Fifteen Variants of a Minibinder for UDP-N-acetylglucosamine Kinase

The target is UDP-N-acetylglucosamine kinase from bacteria, and the sequence shown may be only one domain of it.

Target sequence: METEKKILIIAGPNGAGKTLFATQFLPNEANCATFINADLIAAGLSPFQPELAAVGAGRLMLGMMRDYVKRGESFAFETTLSGRGYVRSIPYWQEQGYRVELFFLRLRTPEMAIQRVKQRVLEGGHDVPEPVIRRRFEAGWRNFQTVYRDLVDDWRIYDNSTEAPVLIWRGNIDE

Starting design, a minibinder of 78 residues: MKLGFDFKGLSKEEFFELLERVIEAYDEMEYDDQWKILIDILEYLENLPQSVFEEAMEFLEEKDFGPFSMLEIFEDIF

Modelled complex:
């Protein structure tokens, strides 16, 4: 049986719980064993000082994504969507036969995102400067609403401000 | 159009000269080549001091020239 190939985009601000969502709440419809996360790559390359491996982690993330697309394999990755770098990627992936699905995890305020990153750092996780968190919080949501929502095959918005994600809204080009 | 850009073994001056040529050609590249060139740039920079990476980002910002700026992709990574 042929399995539909998918690219799953787990989006949202720093601190939104994207990694936990991917591992615990994301359906396995893509039969995807691969979740690409630059922060986890950096921690793997430099467990005690992951910030020293940030550039290398970025290279590996982009390289892995490129390799999976060339092989026609499903994968998931996370992003803040704060840049427009995937605007050309999504149509290209669709031309390669992928169904592209986007899951946006929303937090109620940027202060919540900042607080969650601070707690993550206390637990040994990756730090992000507060001004960067604020910028990405605003830009990611804006880019989702104005650009990315209209490009993907399916999108869902979850409120992840509480203990478990709550589906707020869903749309698609074709359901 | 297939472009052969090789960053291996370059001095810093050679890197920025090649980067300028990449910027001039970037919009003409096929999508996969654009993706590959970004990977190659990161590969060159990843083992250099952070100040060189920051200088490269400032250079790219000053030279922003196309609909798919390198800064847009790097924003999501860093």
């Amino acid at each position: 049986m042929e399995t539909e190939k998918k690219i799953l985009i787990i989006a949202g601000p720093n601190g939104a719980g994207k990694t936990l969502f991917a591992t615990q709440f994301l359906p396995n419809e893509a039969n995807c064993a691969t979740f690409i996360n630059a922060d986890l790559i950096a921690a793997g390359l430099s467990p005690f000082q992951p910030e020293l491996a940030a550039v290398g982690a970025g290279r590996l993330m982009l390289g892995m994504m490129r390799d999976y697309v060339k092989r026609g394999e499903s994968f998931a990755f996370e992003t803040t969507l704060s840049g427009r770098g995937y605007v050309r990627s999504i149509p290209y992936w669709q031309e390669q036969g992928y169904r592209v699905e986007l899951f946006f995890l929303r937090l109620r305020t940027p202060e919540m995102a900042i607080q969650r990153v601070k707690q993550r750092v206390l637990e040994g996780g990756h730090d992000v400067p507060e001004p960067v968190i604020r910028r990405r919080f605003e830009a990611g949501w804006r880019n989702f609403q104005t650009v990315y929502r209209d490009l993907v095959d399916d999108w869902r918005i979850y409120d992840n401000s509480t203990e478990a994600p709550v589906l707020i809204w869903r749309g698609n080009i074709d359901e | 159009m297939k472009l052969g850009f090789d960053f291996k073994g370059l001095s810093k001056e050679e890197f920025f000269e090649l980067l300028e040529r990449v910027i001039e050609a970037y919009d003409e590249m096929e999508y996969d080549d654009q993706w590959k060139i970004l990977i190659d740039i990161l590969e060159y920079l990843e083992n250099l001091p952070q100040s060189v990476f920051e200088e490269a980002m400032e250079f790219l910002e000053e030279k922003d020239f196309g609909p798919f700026s390198m800064l847009e992709i790097f924003e999501d990574i860093f």

Every structure and every binding effect described here is computed, not measured.

The first variant carries L42E, L45N and D76K, and is compared with the starting design, which serves as the first running best. For this variant, affinity for the target is predicted to fall far below that of the running best. In the running best, binder Leu42 on helix 2 rests against target Val55 and Arg59, while Leu45 only grazes Val55 and Asp76 on helix 4 only grazes Thr79 and Thr80. The variant has no reliably predicted placement, so its new contacts cannot be read. One likely factor is that L42E puts a charge where an oily side chain met Val55. The starting design remains the running best.

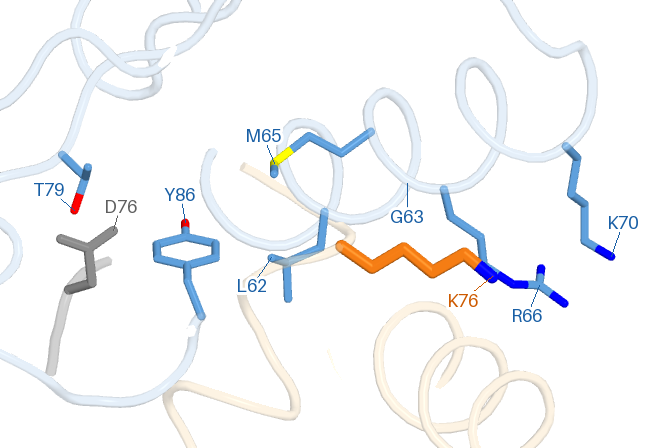
Close-up of D76K, with the old side chain in gray, the new one in orange and target residues, including Lys70, Thr79 and Tyr86, in blue; the variant is laid onto the earlier design's pose. Dashes in these pictures mark polar contacts in a single prediction; only those that persist from model to model count as bonds in the text.

The next variant combines Y31E and F53L. The two edits together seem to hurt badly, according to the prediction. Binder Tyr31, on helix 2, starts out against target Ser89 and Tyr92; Glu31 hydrogen-bonds to Ser89 and still touches Tyr92. On helix 3, Phe53 lies against target Val55, a contact that Leu53 does not keep. Binder Glu72, Glu75 and Asp76 gain contacts with target Gly83, Arg136 and Thr80, but these evidently do not compensate. A plausible reason is that both edits remove an aromatic ring from the interface. Neither edit is kept.

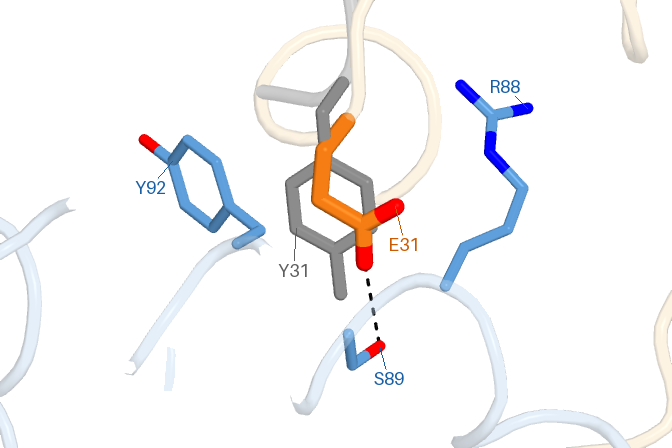
Close-up of Y31E beside target Arg88, Ser89 and Tyr92.

L42F and E75Q come next. Once they are made, the binder is expected to grip the target more loosely than the running best does. Phe42 keeps the contacts with target Val55 and Arg59 and adds Gly58 and Leu62. At position 75, on helix 4, Glu hydrogen-bonds to target Ser82, whereas Gln lies against target Arg136 instead. The larger contact made by Phe42 does not bring a predicted gain, perhaps because the ring is too bulky for this spot, though the two edits cannot be separated. The starting design stays in place.

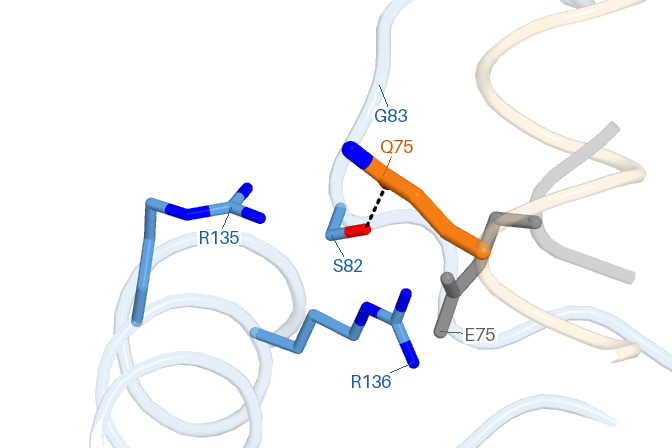
Close-up of E75Q near target Ser82, Gly83, Arg135 and Arg136, with the old binder laid onto the new pose.

Another variant makes K36E, L38A and E46F. Binding to the target after these edits is, tentatively, much reduced in the prediction. All three positions are on helix 2. In the running best, binder Lys36 lies along target Arg66, Leu38 makes slight contact with Leu62, and Glu46 touches Val55 and Gly56 while forming a salt bridge with Arg59. No trustworthy placement emerges for the variant. Part of the loss may come from Phe46, which has no charge to pair with Arg59. None of the three edits is carried forward.

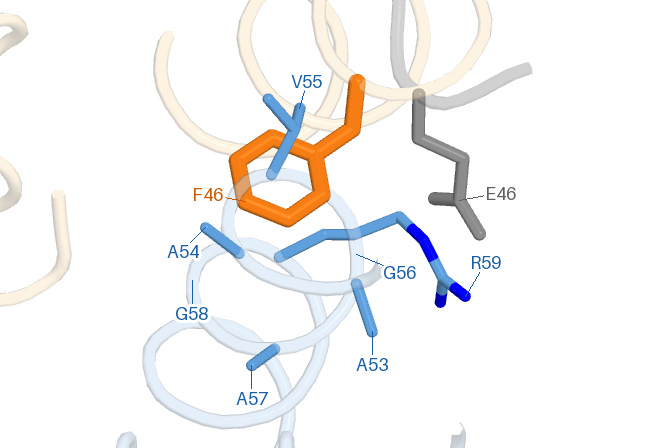
Close-up of E46F around target Val55, Gly56, Gly58 and Arg59, with the variant laid onto the earlier design's pose.

The following variant pairs F68Y with E75R. The modeled complex suggests that the pair, versus the running best, tightens binding to the target. Neither Phe68 nor Tyr68, in a loop, makes lasting contact with the target, and Arg75 gives up the hydrogen bond that Glu75 made to target Ser82. The visible gains lie elsewhere: binder Trp35 hydrogen-bonds to target Ser89, and binder Phe74 now rests against target Ala38 and Met61. Those added contacts may account for the improvement, but the contacts do not show how the edits produce them. Both edits enter the running best.

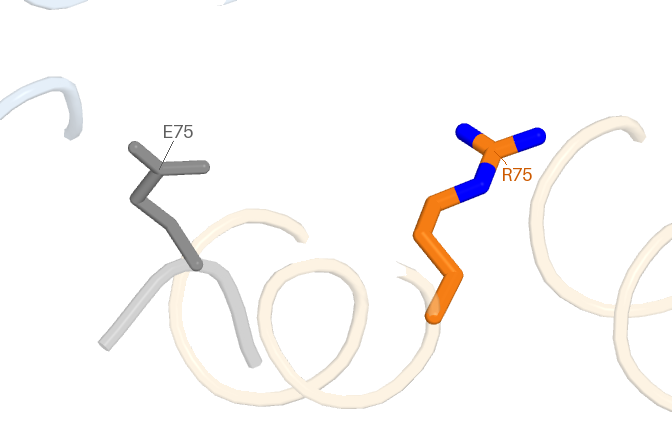
Close-up of E75R, with the old binder laid onto the new pose and no target residue close enough to be drawn.

Now R75E, which restores the original residue, is joined by D76E. For this variant, binding to the target probably deteriorates, and by a large margin. Glu75 forms a salt bridge with target Arg135. Asp76 had touched target Val128 and paired with Arg136; Glu76 instead bonds to Thr79 and Thr80. The binder also settles differently on the target, and helix 2 suffers: Trp35 loses target Tyr86 and Ser89, and Glu46 loses Val55. Glu is longer than Asp, so D76E may help to push the binder out of place. The running best keeps Arg75 and Asp76.

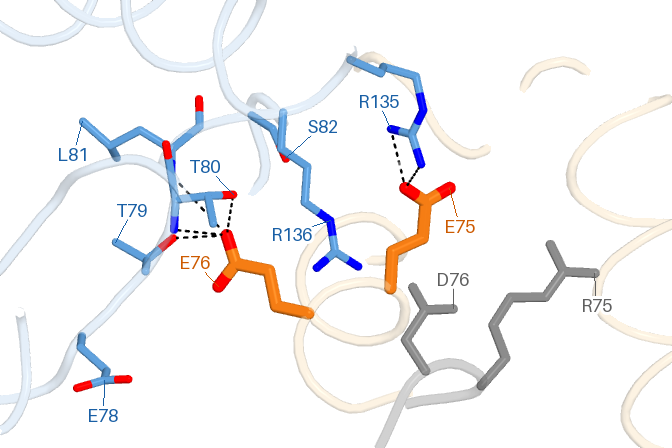
Close-up of R75E and D76E near target Thr79, Thr80, Ser82, Arg135 and Arg136, with the old binder laid onto the new pose.

The variant after that has D27S, L38M and Q50I. Its affinity for the target, relative to the running best, is predicted to fall steeply. Binder Asp27, on helix 1, forms a salt bridge with target Arg88. Leu38 and Gln50 make only marginal contact, with target Leu62 and Val55 respectively. The variant's placement is too uncertain to interpret. Ser27 has no charge with which to hold Arg88, which is the clearest likely cost, although the other two edits may contribute. The running best is unchanged.

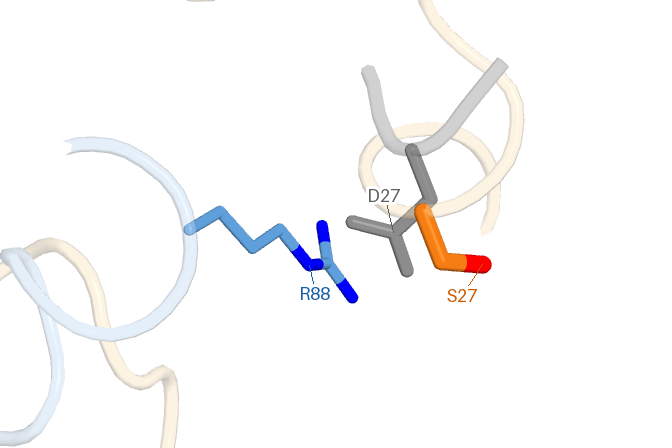
Close-up of D27S beside target Arg88.

Y31S, E46W and F74H are tried together. The combination seems to hurt severely, as far as the prediction can tell. In the running best, Tyr31 touches target Ser89, Tyr92 and Trp93 and hydrogen-bonds to Trp93. Glu46 holds Arg59 through a salt bridge, and Phe74, on helix 4, lies against target Ala38, Gly58 and Met61. The variant yields no dependable placement. Ser31 is far smaller than Tyr and has no ring, so it probably cannot fill the same space; the shares of the other edits remain unknown. All three are dropped.

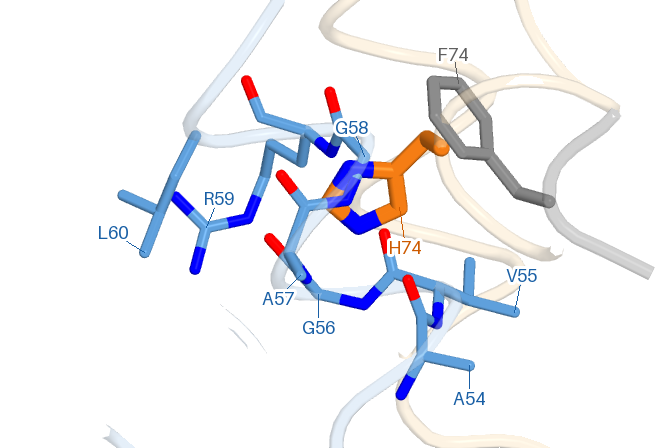
Close-up of F74H around target Ala54, Val55, Gly58 and Arg59, with the variant laid onto the earlier design's pose.

The next set is E46L, I73A and F78I. Once these are made, the binder is predicted to grip the target much more loosely than the running best does. Glu46 again stands to lose its salt bridge with target Arg59. Ile73 has only a glancing contact with target Arg136, while Phe78, at the end of the chain, covers target Ala42, Pro50, Glu51 and Ala54. Where the variant would sit is unclear. Leu46 is similar to Glu in size but uncharged, so the missing charge is a reasonable suspect. The running best stands.

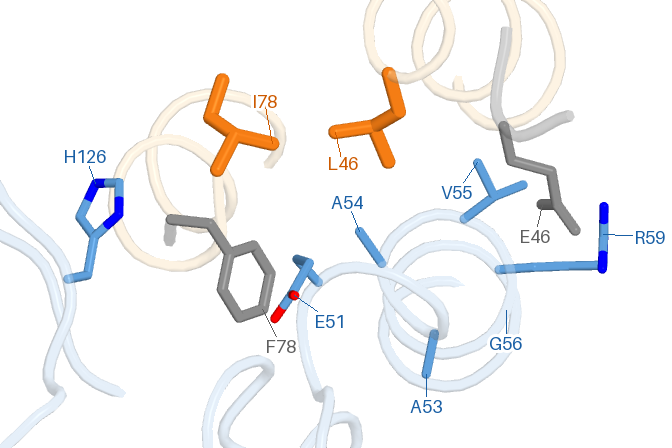
Close-up of E46L and F78I near target Glu51, Ala54, Val55 and Arg59.

L3E, I37V and R75E form the next variant. Binding to the target after these edits is, tentatively, improved in the prediction. Positions 3 and 37 make no lasting contact with the target before or after. Glu75 is different: where Arg75 touched nothing, it hydrogen-bonds to target Ser82, lies against Gly83, and forms salt bridges with Arg135 and Arg136. The binder's position changes too, and Tyr31 trades its hydrogen bond to Trp93 for one to Ser89. A negative charge beside two arginines is a natural explanation, though the three edits are not separated. All three are carried forward.

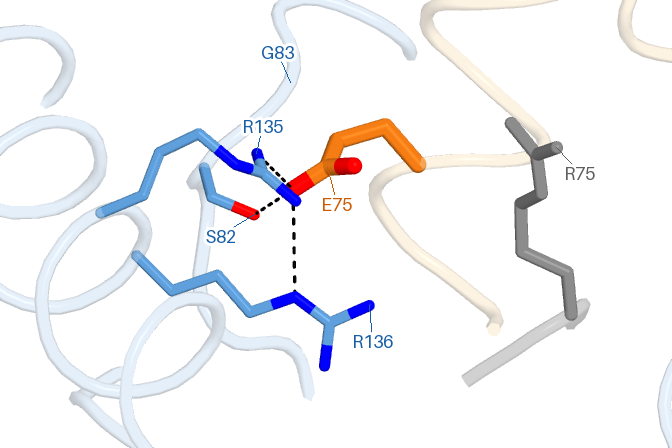
Close-up of R75E near target Ser82, Gly83, Arg135 and Arg136, with the old binder laid onto the new pose.

Y31F and I39E are the next edits. The modeled complex suggests that together, versus the running best, they loosen binding to the target considerably. Phe31 keeps the contacts with target Arg88, Ser89 and Tyr92 but loses the hydrogen bond to Ser89. Ile39, on helix 2, touches target Arg59, Leu62, Gly63 and Arg66; Glu39 drops Arg59 and gains a salt bridge with Arg66. That new pairing does not rescue the variant, perhaps because a charged group is poorly suited to lying against Leu62. Neither edit is adopted.

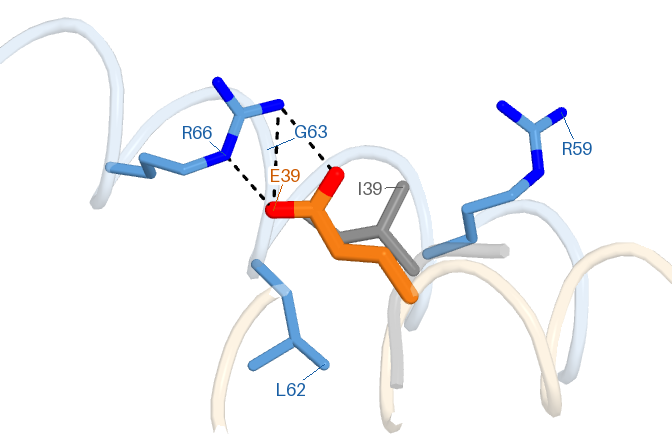
Close-up of I39E among target Arg59, Leu62, Gly63 and Arg66.

The same two edits return with a third, as M29I, Y31F and I39E. For this variant, binding to the target probably deteriorates, again by a large margin. Met29, in a loop, hydrogen-bonds to target Arg88 through its backbone, so the edit does not remove the bonding group itself. This time no placement can be trusted, and the fate of each contact is unknown. The charge at position 39, beside Leu62, remains a plausible cause, but Y31F is also present in both variants. The running best does not change.

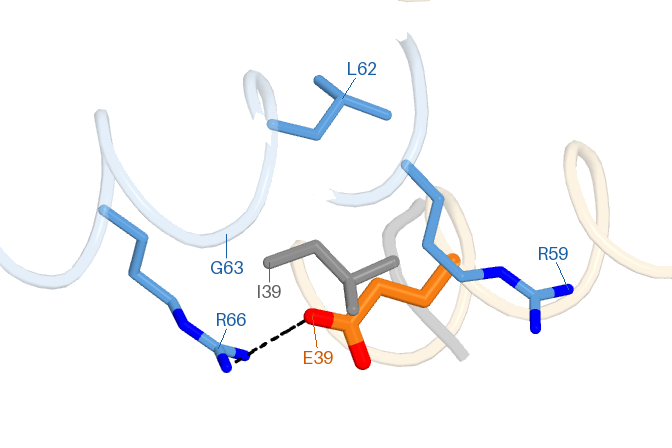
Close-up of I39E, here made alongside M29I and Y31F, with target Arg59, Leu62, Gly63 and Arg66.

D32S, I39V and E46K follow. Affinity for the target, relative to the running best, is predicted to fall heavily. Asp32 forms salt bridges with target Arg66 and Lys70, Ile39 covers the patch around Leu62, and Glu46 pairs with Arg59. The variant cannot be placed with confidence. Lys46 would bring a positive charge toward the positive Arg59, and the resulting repulsion may be a large part of the problem. I39V is a much milder change, but its effect cannot be isolated here. The running best retains Asp32, Ile39 and Glu46.

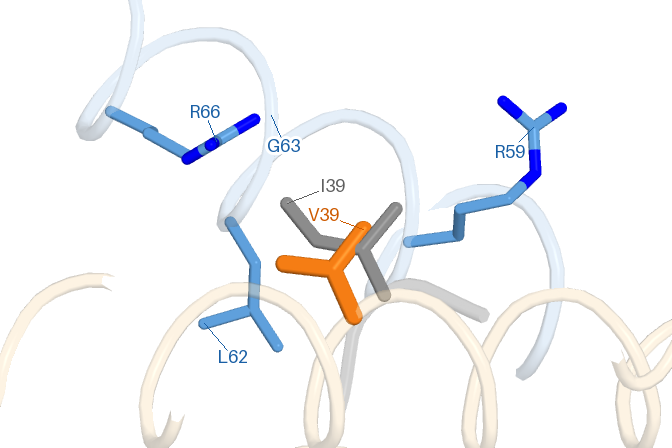
Close-up of I39V among target Arg59, Leu62, Gly63 and Arg66, with the variant laid onto the earlier design's pose.

The variant with F65K, L71A and I73M comes next. The three edits together seem to help, by prediction. Positions 65 and 71 have no lasting contact with the target in either version. Ile73 rests against target Gly85, and Met73 keeps that contact while adding Tyr86, possibly because its side chain is longer. Elsewhere, Asp27 regains its salt bridge with target Arg88 and Tyr31 returns to Trp93, at the cost of the Tyr31 bond to Ser89 and the Met29 backbone bond to Arg88. All three edits join the running best.

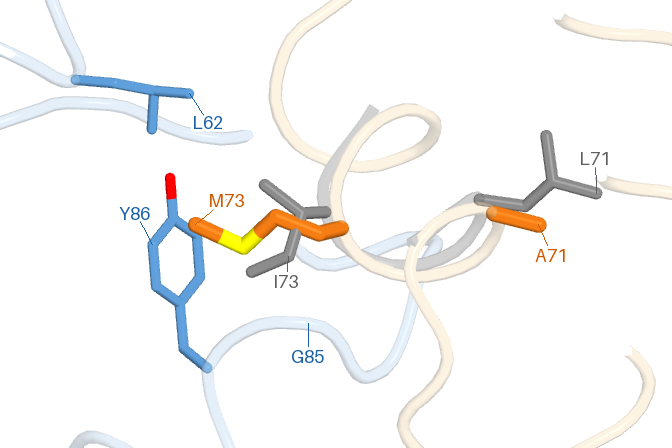
Close-up of L71A and I73M near target Leu62, Gly85 and Tyr86.

D32W and E43D are then made together. With both in place, the binder is expected to grip the target about as tightly as the running best does. Trp32 gives up the salt bridges with target Arg66 and Lys70, but lies against both residues as well as Val69 and Tyr92, and hydrogen-bonds to Tyr92. Asp43 stays against Arg59 and adds a salt bridge with it. Asp27 loses Arg88, and Trp35 loses Tyr86. Broad aromatic contact may offset the lost charge pairing. With no predicted gain, the running best stays as it is.

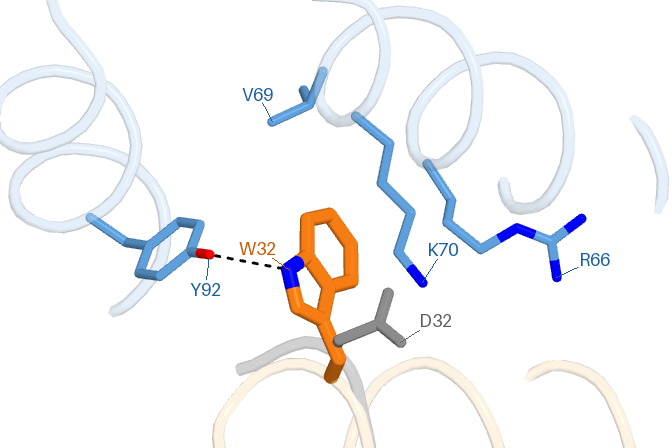
Close-up of D32W near target Arg66, Val69, Lys70 and Tyr92.

The overall best is therefore the variant that introduced F65K, L71A and I73M. Relative to the starting design it carries L3E, I37V, F65K, F68Y, L71A and I73M, with Glu75 back in its original form, and its predicted binding is far better.

Final design: MKEGFDFKGLSKEEFFELLERVIEAYDEMEYDDQWKVLIDILEYLENLPQSVFEEAMEFLEEKDKGPYSMAEMFEDIF

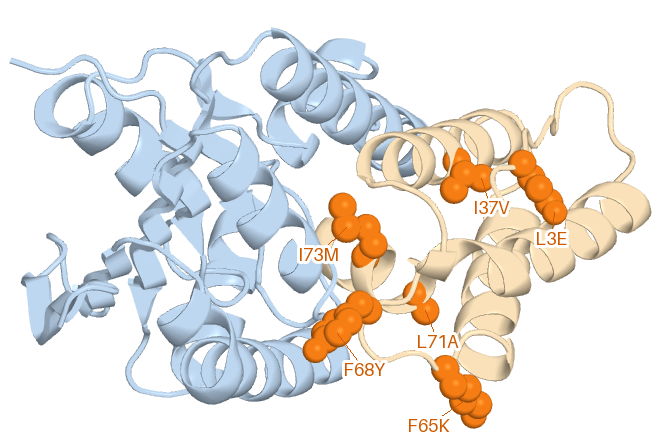
The whole final complex, with the target in pale blue, the binder in pale orange, and the side chains that differ from the start as orange spheres.

The predictions favor a binder that matches this target's positive charges with acids and covers its oily patches with well-sized hydrophobic side chains. On helix 2, Glu46 faces target Arg59; Phe, Trp, Leu and Lys there all appear in much weaker variants, though always with other edits. Tyr31 suits the Ser89, Tyr92 and Trp93 region, and Glu, Ser and Phe fare poorly in its place, again in combinations. Ile39 and Leu42 cover the surface around Leu62, Val55 and Arg59, where a charge is best avoided and extra bulk at 42 brings no evident benefit. Position 32 is more tolerant: Asp pairs with Arg66 and Lys70, and Trp, made with E43D, does about as well.

On helix 4, Glu75 fits beside Arg135 and Arg136, though Arg75 also appeared in an improved variant, so the preference is not absolute. Asp76 bonds to Thr79 and to the backbone of Ser82, Gly83 and Gly85; both Lys and the longer Glu came with large predicted losses, in company with other edits. Met73 is favored for reaching Gly85 and Tyr86. Asp27 is worth keeping for Arg88, and Phe53 for Val55. The edits at positions 3, 37, 65 and 71 arrived with improvements but touch nothing on the target, so their contribution remains unexplained.